Shaping a minibinder against a YqcC-like domain

The chemical problem at this site is to cover an oily, aromatic surface while satisfying the charged side chains and exposed backbone around it. The target is a YqcC-like domain-containing protein, and the binder is a helical miniprotein of 68 residues. All structures and outcomes here are model predictions, and none is an experimental measurement.

Target sequence: MKLLLVELKQQLKKYSLWQQHAPDAAALSSQQPFAVDTLEPQEWLQWIFIARMESLIEAGGDTPKGFEITPYFEEVWKLRPELAEVLTVLKQIDEAAK

Starting binder: SMSLFELADELAAKFKRSGDIDDFILGPGQLSAEFSRRLDAMTSEADAEELRREFLEAIARSNRLAAQ

Folding the sequences together gives this model.
Amino acid sequence: MKLLLVELKQQLKKYSLWQQHAPDAAALSSQQPFAVDTLEPQEWLQWIFIARMESLIEAGGDTPKGFEITPYFEEVWKLRPELAEVLTVLKQIDEAAK
Amino acid sequence: SMSLFELADELAAKFKRSGDIDDFILGPGQLSAEFSRRLDAMTSEADAEELRREFLEAIARSNRLAAQ
Repeated sequence: MKLLLVELKQQLKKYSLWQQHAPDAAALSSQQPFAVDTLEPQEWLQWIFIARMESLIEAGGDTPKGFEITPYFEEVWKLRPELAEVLTVLKQIDEAAK
Repeated sequence: SMSLFELADELAAKFKRSGDIDDFILGPGQLSAEFSRRLDAMTSEADAEELRREFLEAIARSNRLAAQ
């Protein structure tokens, strides 16, 4: 999982999807799945998914299992075929989370 | 079988917000995993498109019910 998160960050940076400044605390506190009301898909990846997963790894804990995030990103990025490399990494993350 | 709306509500109730990572990742991730399984089982493009619409609507709707 750790190396896949490093690769995901590199891919987000490659496509100019990586942000230097966090969204507002209200946006990060969204009650909707994937924060779909307040965050762009890449913002959920950076500020929710990657941040939380890396925090768990740094604490020496196991990462959560039994989820898939790629199907959401395939839908919201279906008109952005240039992001295929990002989807490839997300598929690897989903496989590792089995 | 349970609709994606019903599943989203069930997952929101199961993973109530507590500051726990499970609420932010497992809830949405299990919903999207079930969407993928059902989408793979579809045999018509019309059914697949309806399921995609249902998935996005379930995402937009479910969190209001969980916040009650």

The binder initially lays helix 2 across the site, supported by helix 3. Each variant is built on and compared with the working design, the best so far. Residues belong to the binder unless marked as the target's.

1. F55V with N63Q is predicted to bind far more weakly. In helix 3, Phe55 rests on target Tyr72, while Asn63 has no steady partner. The variant cannot be placed reliably, perhaps because valine leaves a gap that nothing else in this design fills. Neither edit is kept.

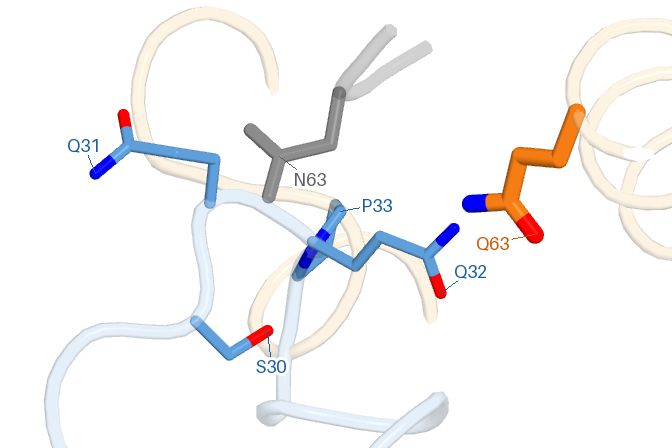
N63Q is overlaid on the earlier pose near target Gln32 and Pro33, with the old side chain gray, the new one orange and target residues blue. Each close-up shows one of several predicted models, with close polar atoms joined by dashes; the description keeps to bonds found in a majority of the models.

2. Q30H with F35D is expected to reduce affinity sharply. In helix 2, Gln30 grazes target Gly66 and Phe67, and Phe35 lies against target Pro71 and Glu75. No dependable pose emerges. Aspartate plausibly sacrifices packing and repels that glutamate, although histidine may share the blame.

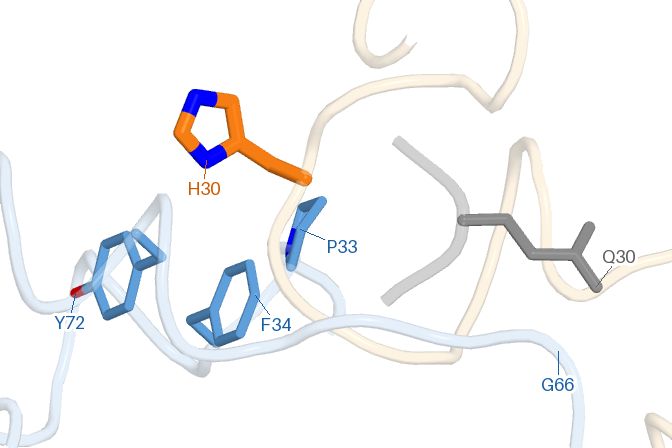
Q30H is laid onto the earlier pose among target Pro33, Phe34, Gly66 and Tyr72.

3. I21V with Q30H comes out far behind in the prediction. Ile21 in helix 2 presses against target Arg52 and Leu56, whereas the shorter valine only brushes the arginine. His30 gains a hydrogen bond to the backbone of target Gly66. Lost packing may outweigh that bond, or histidine may itself be costly.

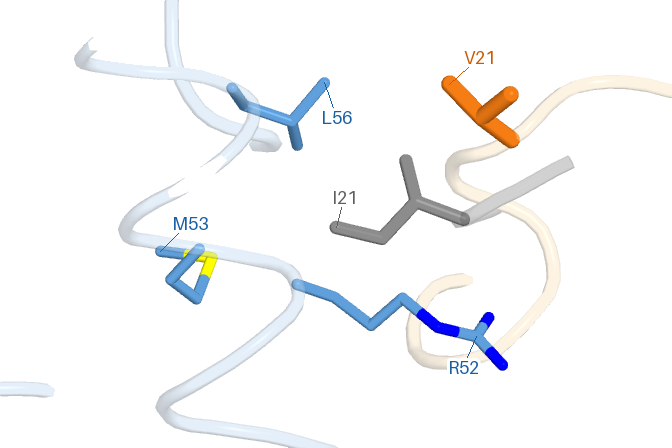
I21V appears beside target Arg52, Met53 and Leu56.

4. R17S with D22L is predicted to be severely damaging. Arg17 in helix 1 has no stable target contact, and Asp22 in helix 2 only skims target Pro64. These sparse contacts do not explain why the variant lacks a credible pose.

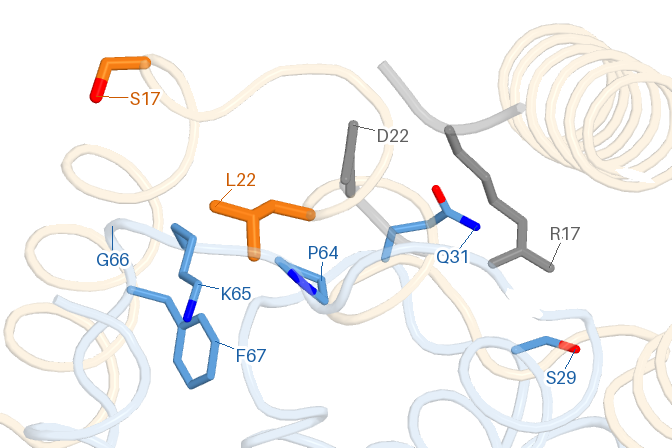
D22L and R17S are shown with target Ser29, Gln31, Pro64 and Lys65.

5. F24Y with N63F is predicted to impair binding greatly. Phe24 in helix 2 sits against target Ile48 and Arg52, while Asn63 is unengaged. The variant's placement is uncertain, so a poorly accommodated hydroxyl at 24 or excess bulk at 63 remains a guess.

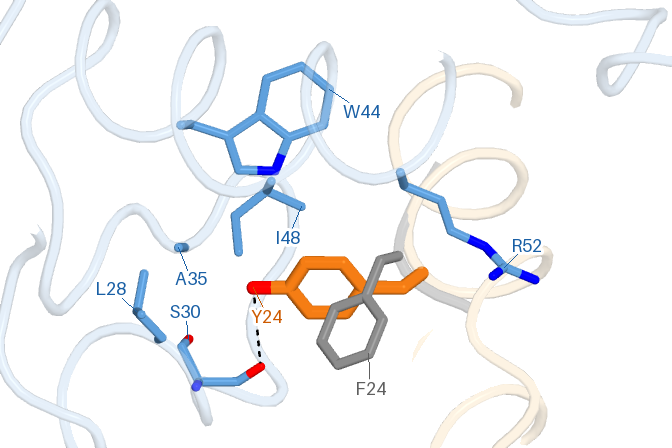
F24Y is drawn near target Trp44, Ile48 and Arg52.

6. D22H with F24H is predicted to bind more tightly. His22 gives up aspartate's faint touch on target Pro64, and His24 keeps target Ile48 but releases target Arg52. A smaller, more polar ring may suit position 24, though the contacts offer no clear reason for the gain. Both edits enter the working design.

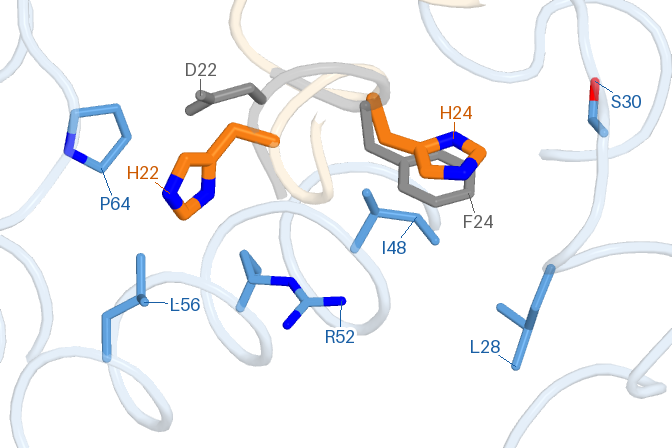
F24H and D22H appear with target Ile48, Arg52, Leu56 and Pro64.

7. L31I with A48R falls far behind in the prediction. Neither original residue steadily meets the target. Ile31 in helix 2 now reaches target Pro33, while Arg48 in helix 3 stays clear. Asp20 gains target Arg52, and Leu56 replaces Phe35 against target Glu75. These exchanges leave the loss unexplained, although a β-branched isoleucine could strain its helix.

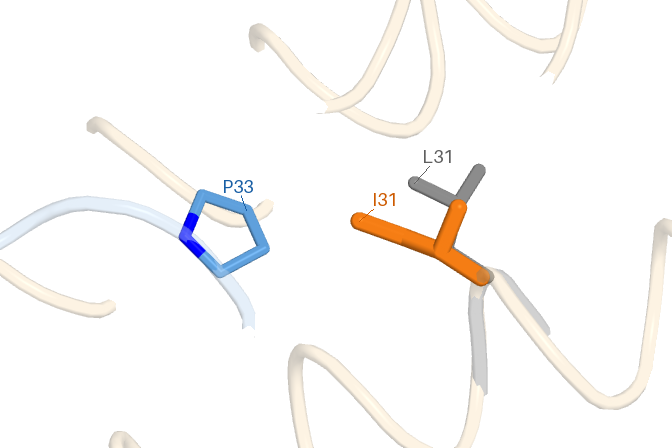
L31I is shown next to target Pro33.

8. Q30M with A33L is predicted to be tolerated, with little change. Met30 grazes target Gly66 and Phe67 as glutamine does. Leu33 in helix 2 keeps alanine's contact with target Glu68 and adds target Phe67, but Leu26 loses target Pro64. Gain and loss may cancel, and the working design stands.

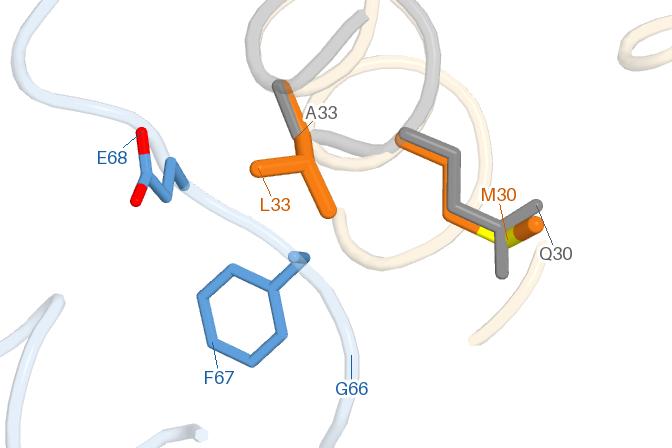
A33L and Q30M lie alongside target Gly66, Phe67 and Glu68.

9. P28F with F55V is expected to enhance affinity. Pro28 in helix 2 rests on target Pro33 and Phe34, whereas Phe28, in a shifted pose, nestles among target Trp44, Ile69, Tyr72 and Phe73. Val55 leaves target Tyr72 and just brushes target Glu75. Among other adjustments, Ile21 gains target Ile48, and Ile25 loses target Met53 and Phe67. Since F55V also appears in variant 1, its value probably depends on context: here a new ring takes over the tyrosine it vacates. Both edits are carried forward.

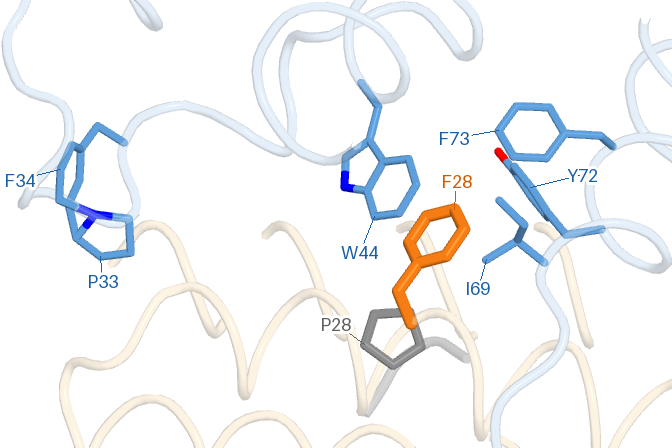
P28F is drawn with target Pro33, Phe34, Trp44, Ile69, Tyr72 and Phe73.

10. With L26V and A33R, the design is predicted to bind much more weakly. Leu26 in helix 2 covers target Pro64 and Phe67, and Ala33 meets target Glu68. No reliable pose remains. Valine may fall short of this loop, or arginine may fit poorly, although variant 8 suggests that position 33 accepts some bulk.

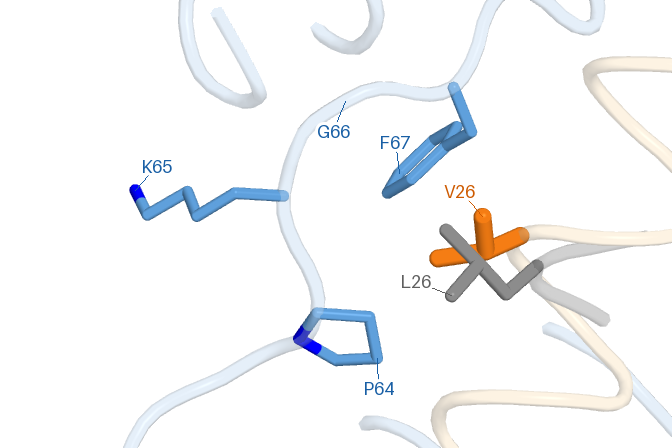
L26V appears by the target loop from Pro64 to Phe67.

11. R64K with A67G is predicted to impair binding. At the end of helix 3, Arg64 brushes target Asp37 and Ala67 packs against it. Both contacts vanish, as does that of Phe15 with target Pro33. Glycine probably removes useful surface and may fray the helix.

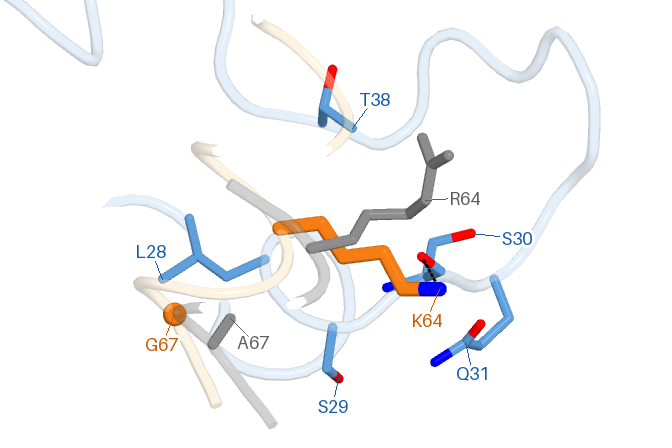
A67G and R64K are shown near target Ser30, Gln31 and Thr38, with the old binder laid onto the new pose.

12. H22F with H24M is expected to reduce affinity greatly. Phe22 extends histidine's contact with target Leu56 to target Arg52 and Pro64. In the working design, His24 touches target Val36 and hydrogen-bonds to target Trp44; Met24 instead lies on target Phe34 and Ile48. The pose shifts and helix 1 gains contacts, but the added packing may not repay the lost bond and altered fit.

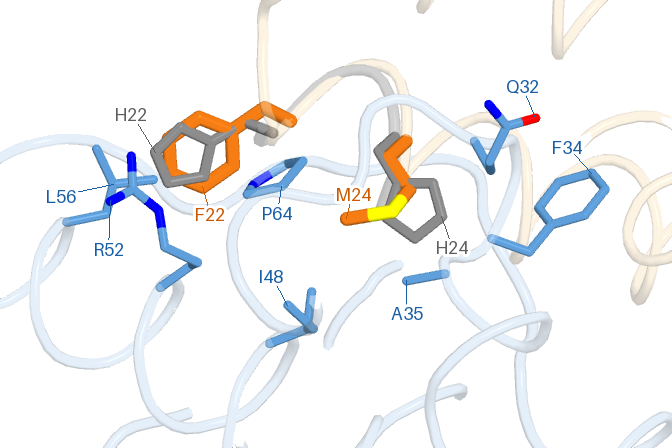
H24M and H22F appear among target Phe34, Ile48, Arg52, Leu56 and Pro64.

13. H22D with N63Q comes out ahead in the prediction. The restored Asp22 trades target Leu56 for a salt bridge to target Arg52 and contact with target Pro64. Asn63 rests on target Val36 and Asp37, while the longer Gln63 reaches target Thr38 and hydrogen-bonds to the backbone of target Leu39. Phe15 and His24 lose some packing, which the new polar bonds plausibly outweigh. The pose adopted in variant 9 may have brought these partners within reach. Both edits are kept.

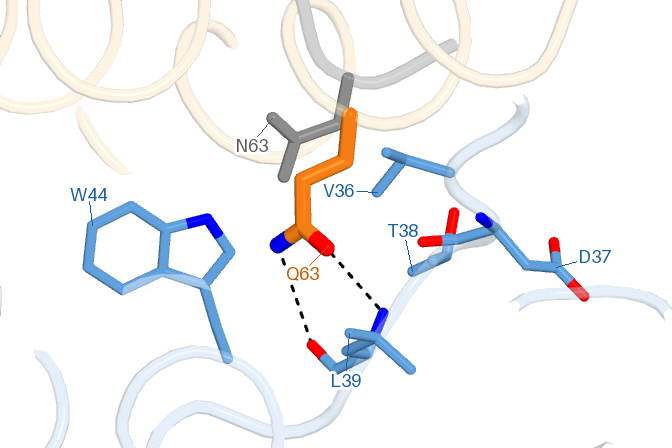
N63Q is drawn with target Val36, Asp37, Thr38 and Leu39.

14. G19Q with A66I is predicted to bind more weakly. Neither position holds a steady target contact before or after, so the interface gives no explanation. The loop before helix 2 may need glycine's flexibility.

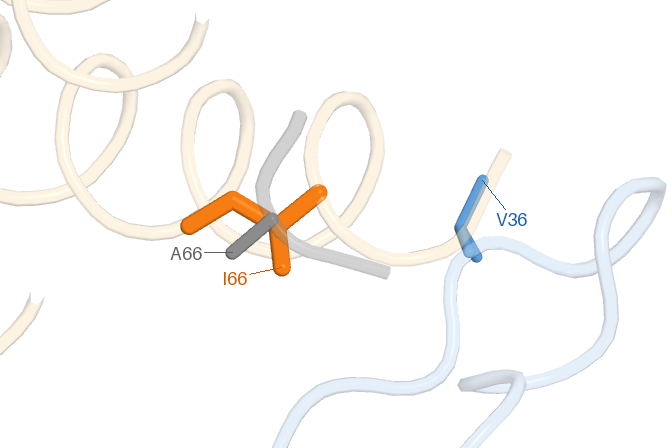
A66I is shown near target Val36.

15. S36K with A46R leaves predicted affinity about level. Lys36 in helix 2 leans on target Pro71 as serine does, and position 46 in helix 3 stays off the interface. The added charges apparently find no partner, and neither is adopted.

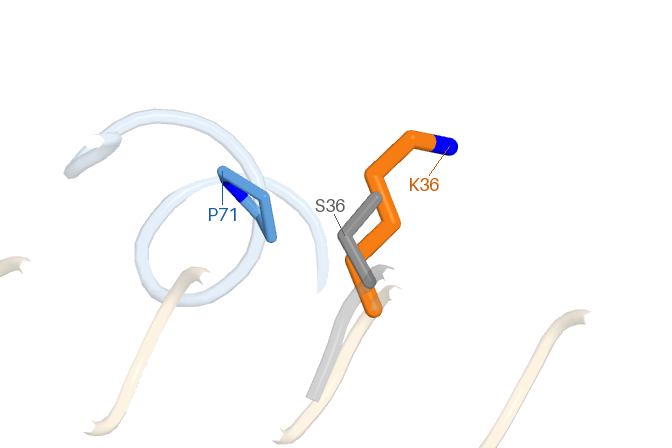
S36K appears beside target Pro71.

16. F5K with S44D is predicted to be tolerated, without advantage. Position 5 in helix 1 and position 44 in the loop before helix 3 make no lasting target contact in either form, which probably explains the indifference. The working design is unchanged.

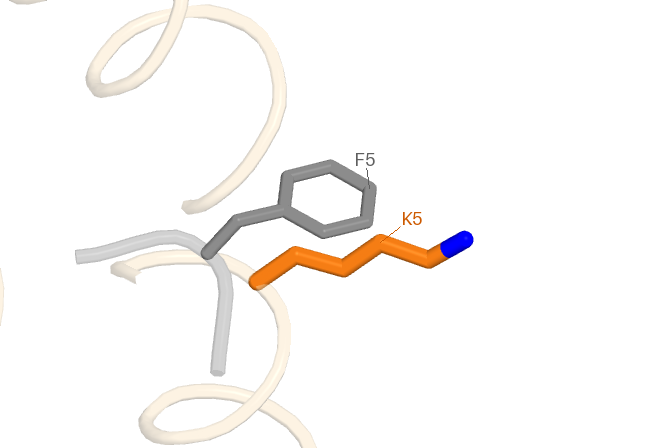
F5K is shown with no target residue close enough to draw.

17. S36K with S44D comes out roughly even in the prediction. Lysine again preserves serine's contact with target Pro71, and position 44 remains unengaged. Both positions seem permissive, but the edits are not retained.

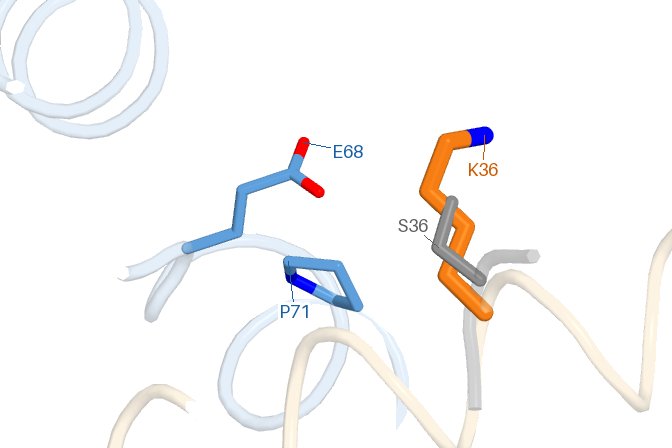
S36K is drawn with target Glu68 and Pro71.

18. V55F with A66L is expected to reduce affinity. Phe55 regains target Tyr72, Leu66 newly reaches target Ile48, and Arg64 gains target Asp37. However, Phe28 loses target Phe73, and Ser32 loses both its packing and its backbone hydrogen bond with target Ile69. Extra bulk on helix 3 may lever helix 2 out of its seat.

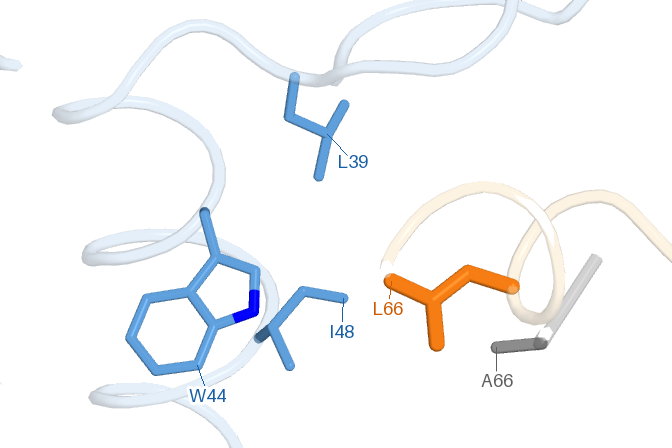
A66L appears near target Leu39, Trp44 and Ile48, with the old binder laid onto the new pose.

19. G19W with R52N is predicted to be highly damaging. Gly19 has no steady partner, but the binder's Arg52 in helix 3 forms a salt bridge with target Glu75, which short, neutral asparagine cannot reproduce. The variant finds no convincing pose, possibly through the lost charge, a constrained loop or both.

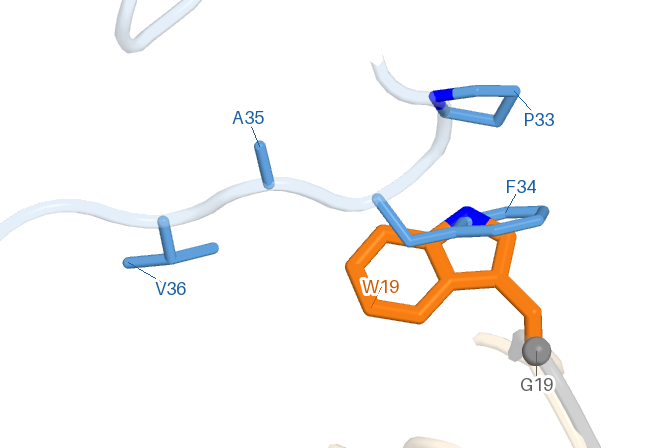
G19W is laid onto the earlier pose near target Pro33, Phe34, Ala35 and Val36.

The best design overall is variant 13, which differs from the start by F24H, P28F, F55V and N63Q. Its interface is modelled with confidence, and it is predicted to bind far more tightly than the starting binder.

Final binder: SMSLFELADELAAKFKRSGDIDDHILGFGQLSAEFSRRLDAMTSEADAEELRREVLEAIARSQRLAAQ

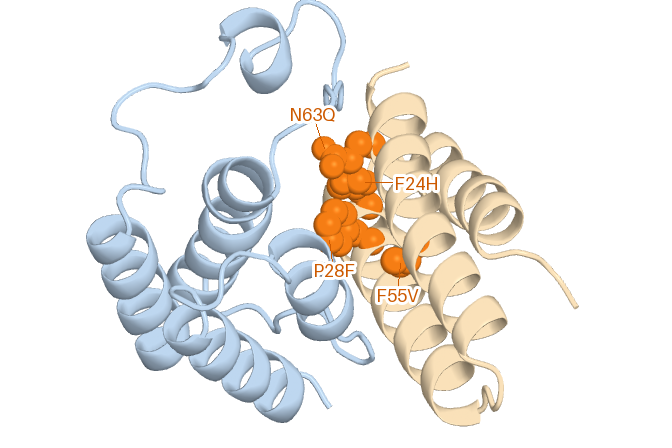
The final complex shows the target in pale blue and the binder in pale orange, with side chains that differ from the start as orange spheres.

The predictions favor an aromatic ring at binder position 28, seated among target Trp44, Ile69, Tyr72 and Phe73 and paired with a small side chain at 55. Hydrophobic Ile21, Ile25, Leu26, Phe35, Leu56 and Ile59 extend the packing, while small Gly29 and Ser32 hydrogen-bond to the backbone around target Glu68.

Around this core, they favor polar side chains with matching partners: Asp22 with target Arg52, His24 with target Trp44, Gln63 with the backbone of target Leu39, Arg52 with target Glu75, and Glu49 with target Lys78. They argue against shortening 21 or 26, placing an acid at 35, making 22 hydrophobic, enlarging 55 and 66, or replacing Gly19 or the binder's Arg52. Because every edit comes in a pair, these preferences are inferences, and each may depend on the pose.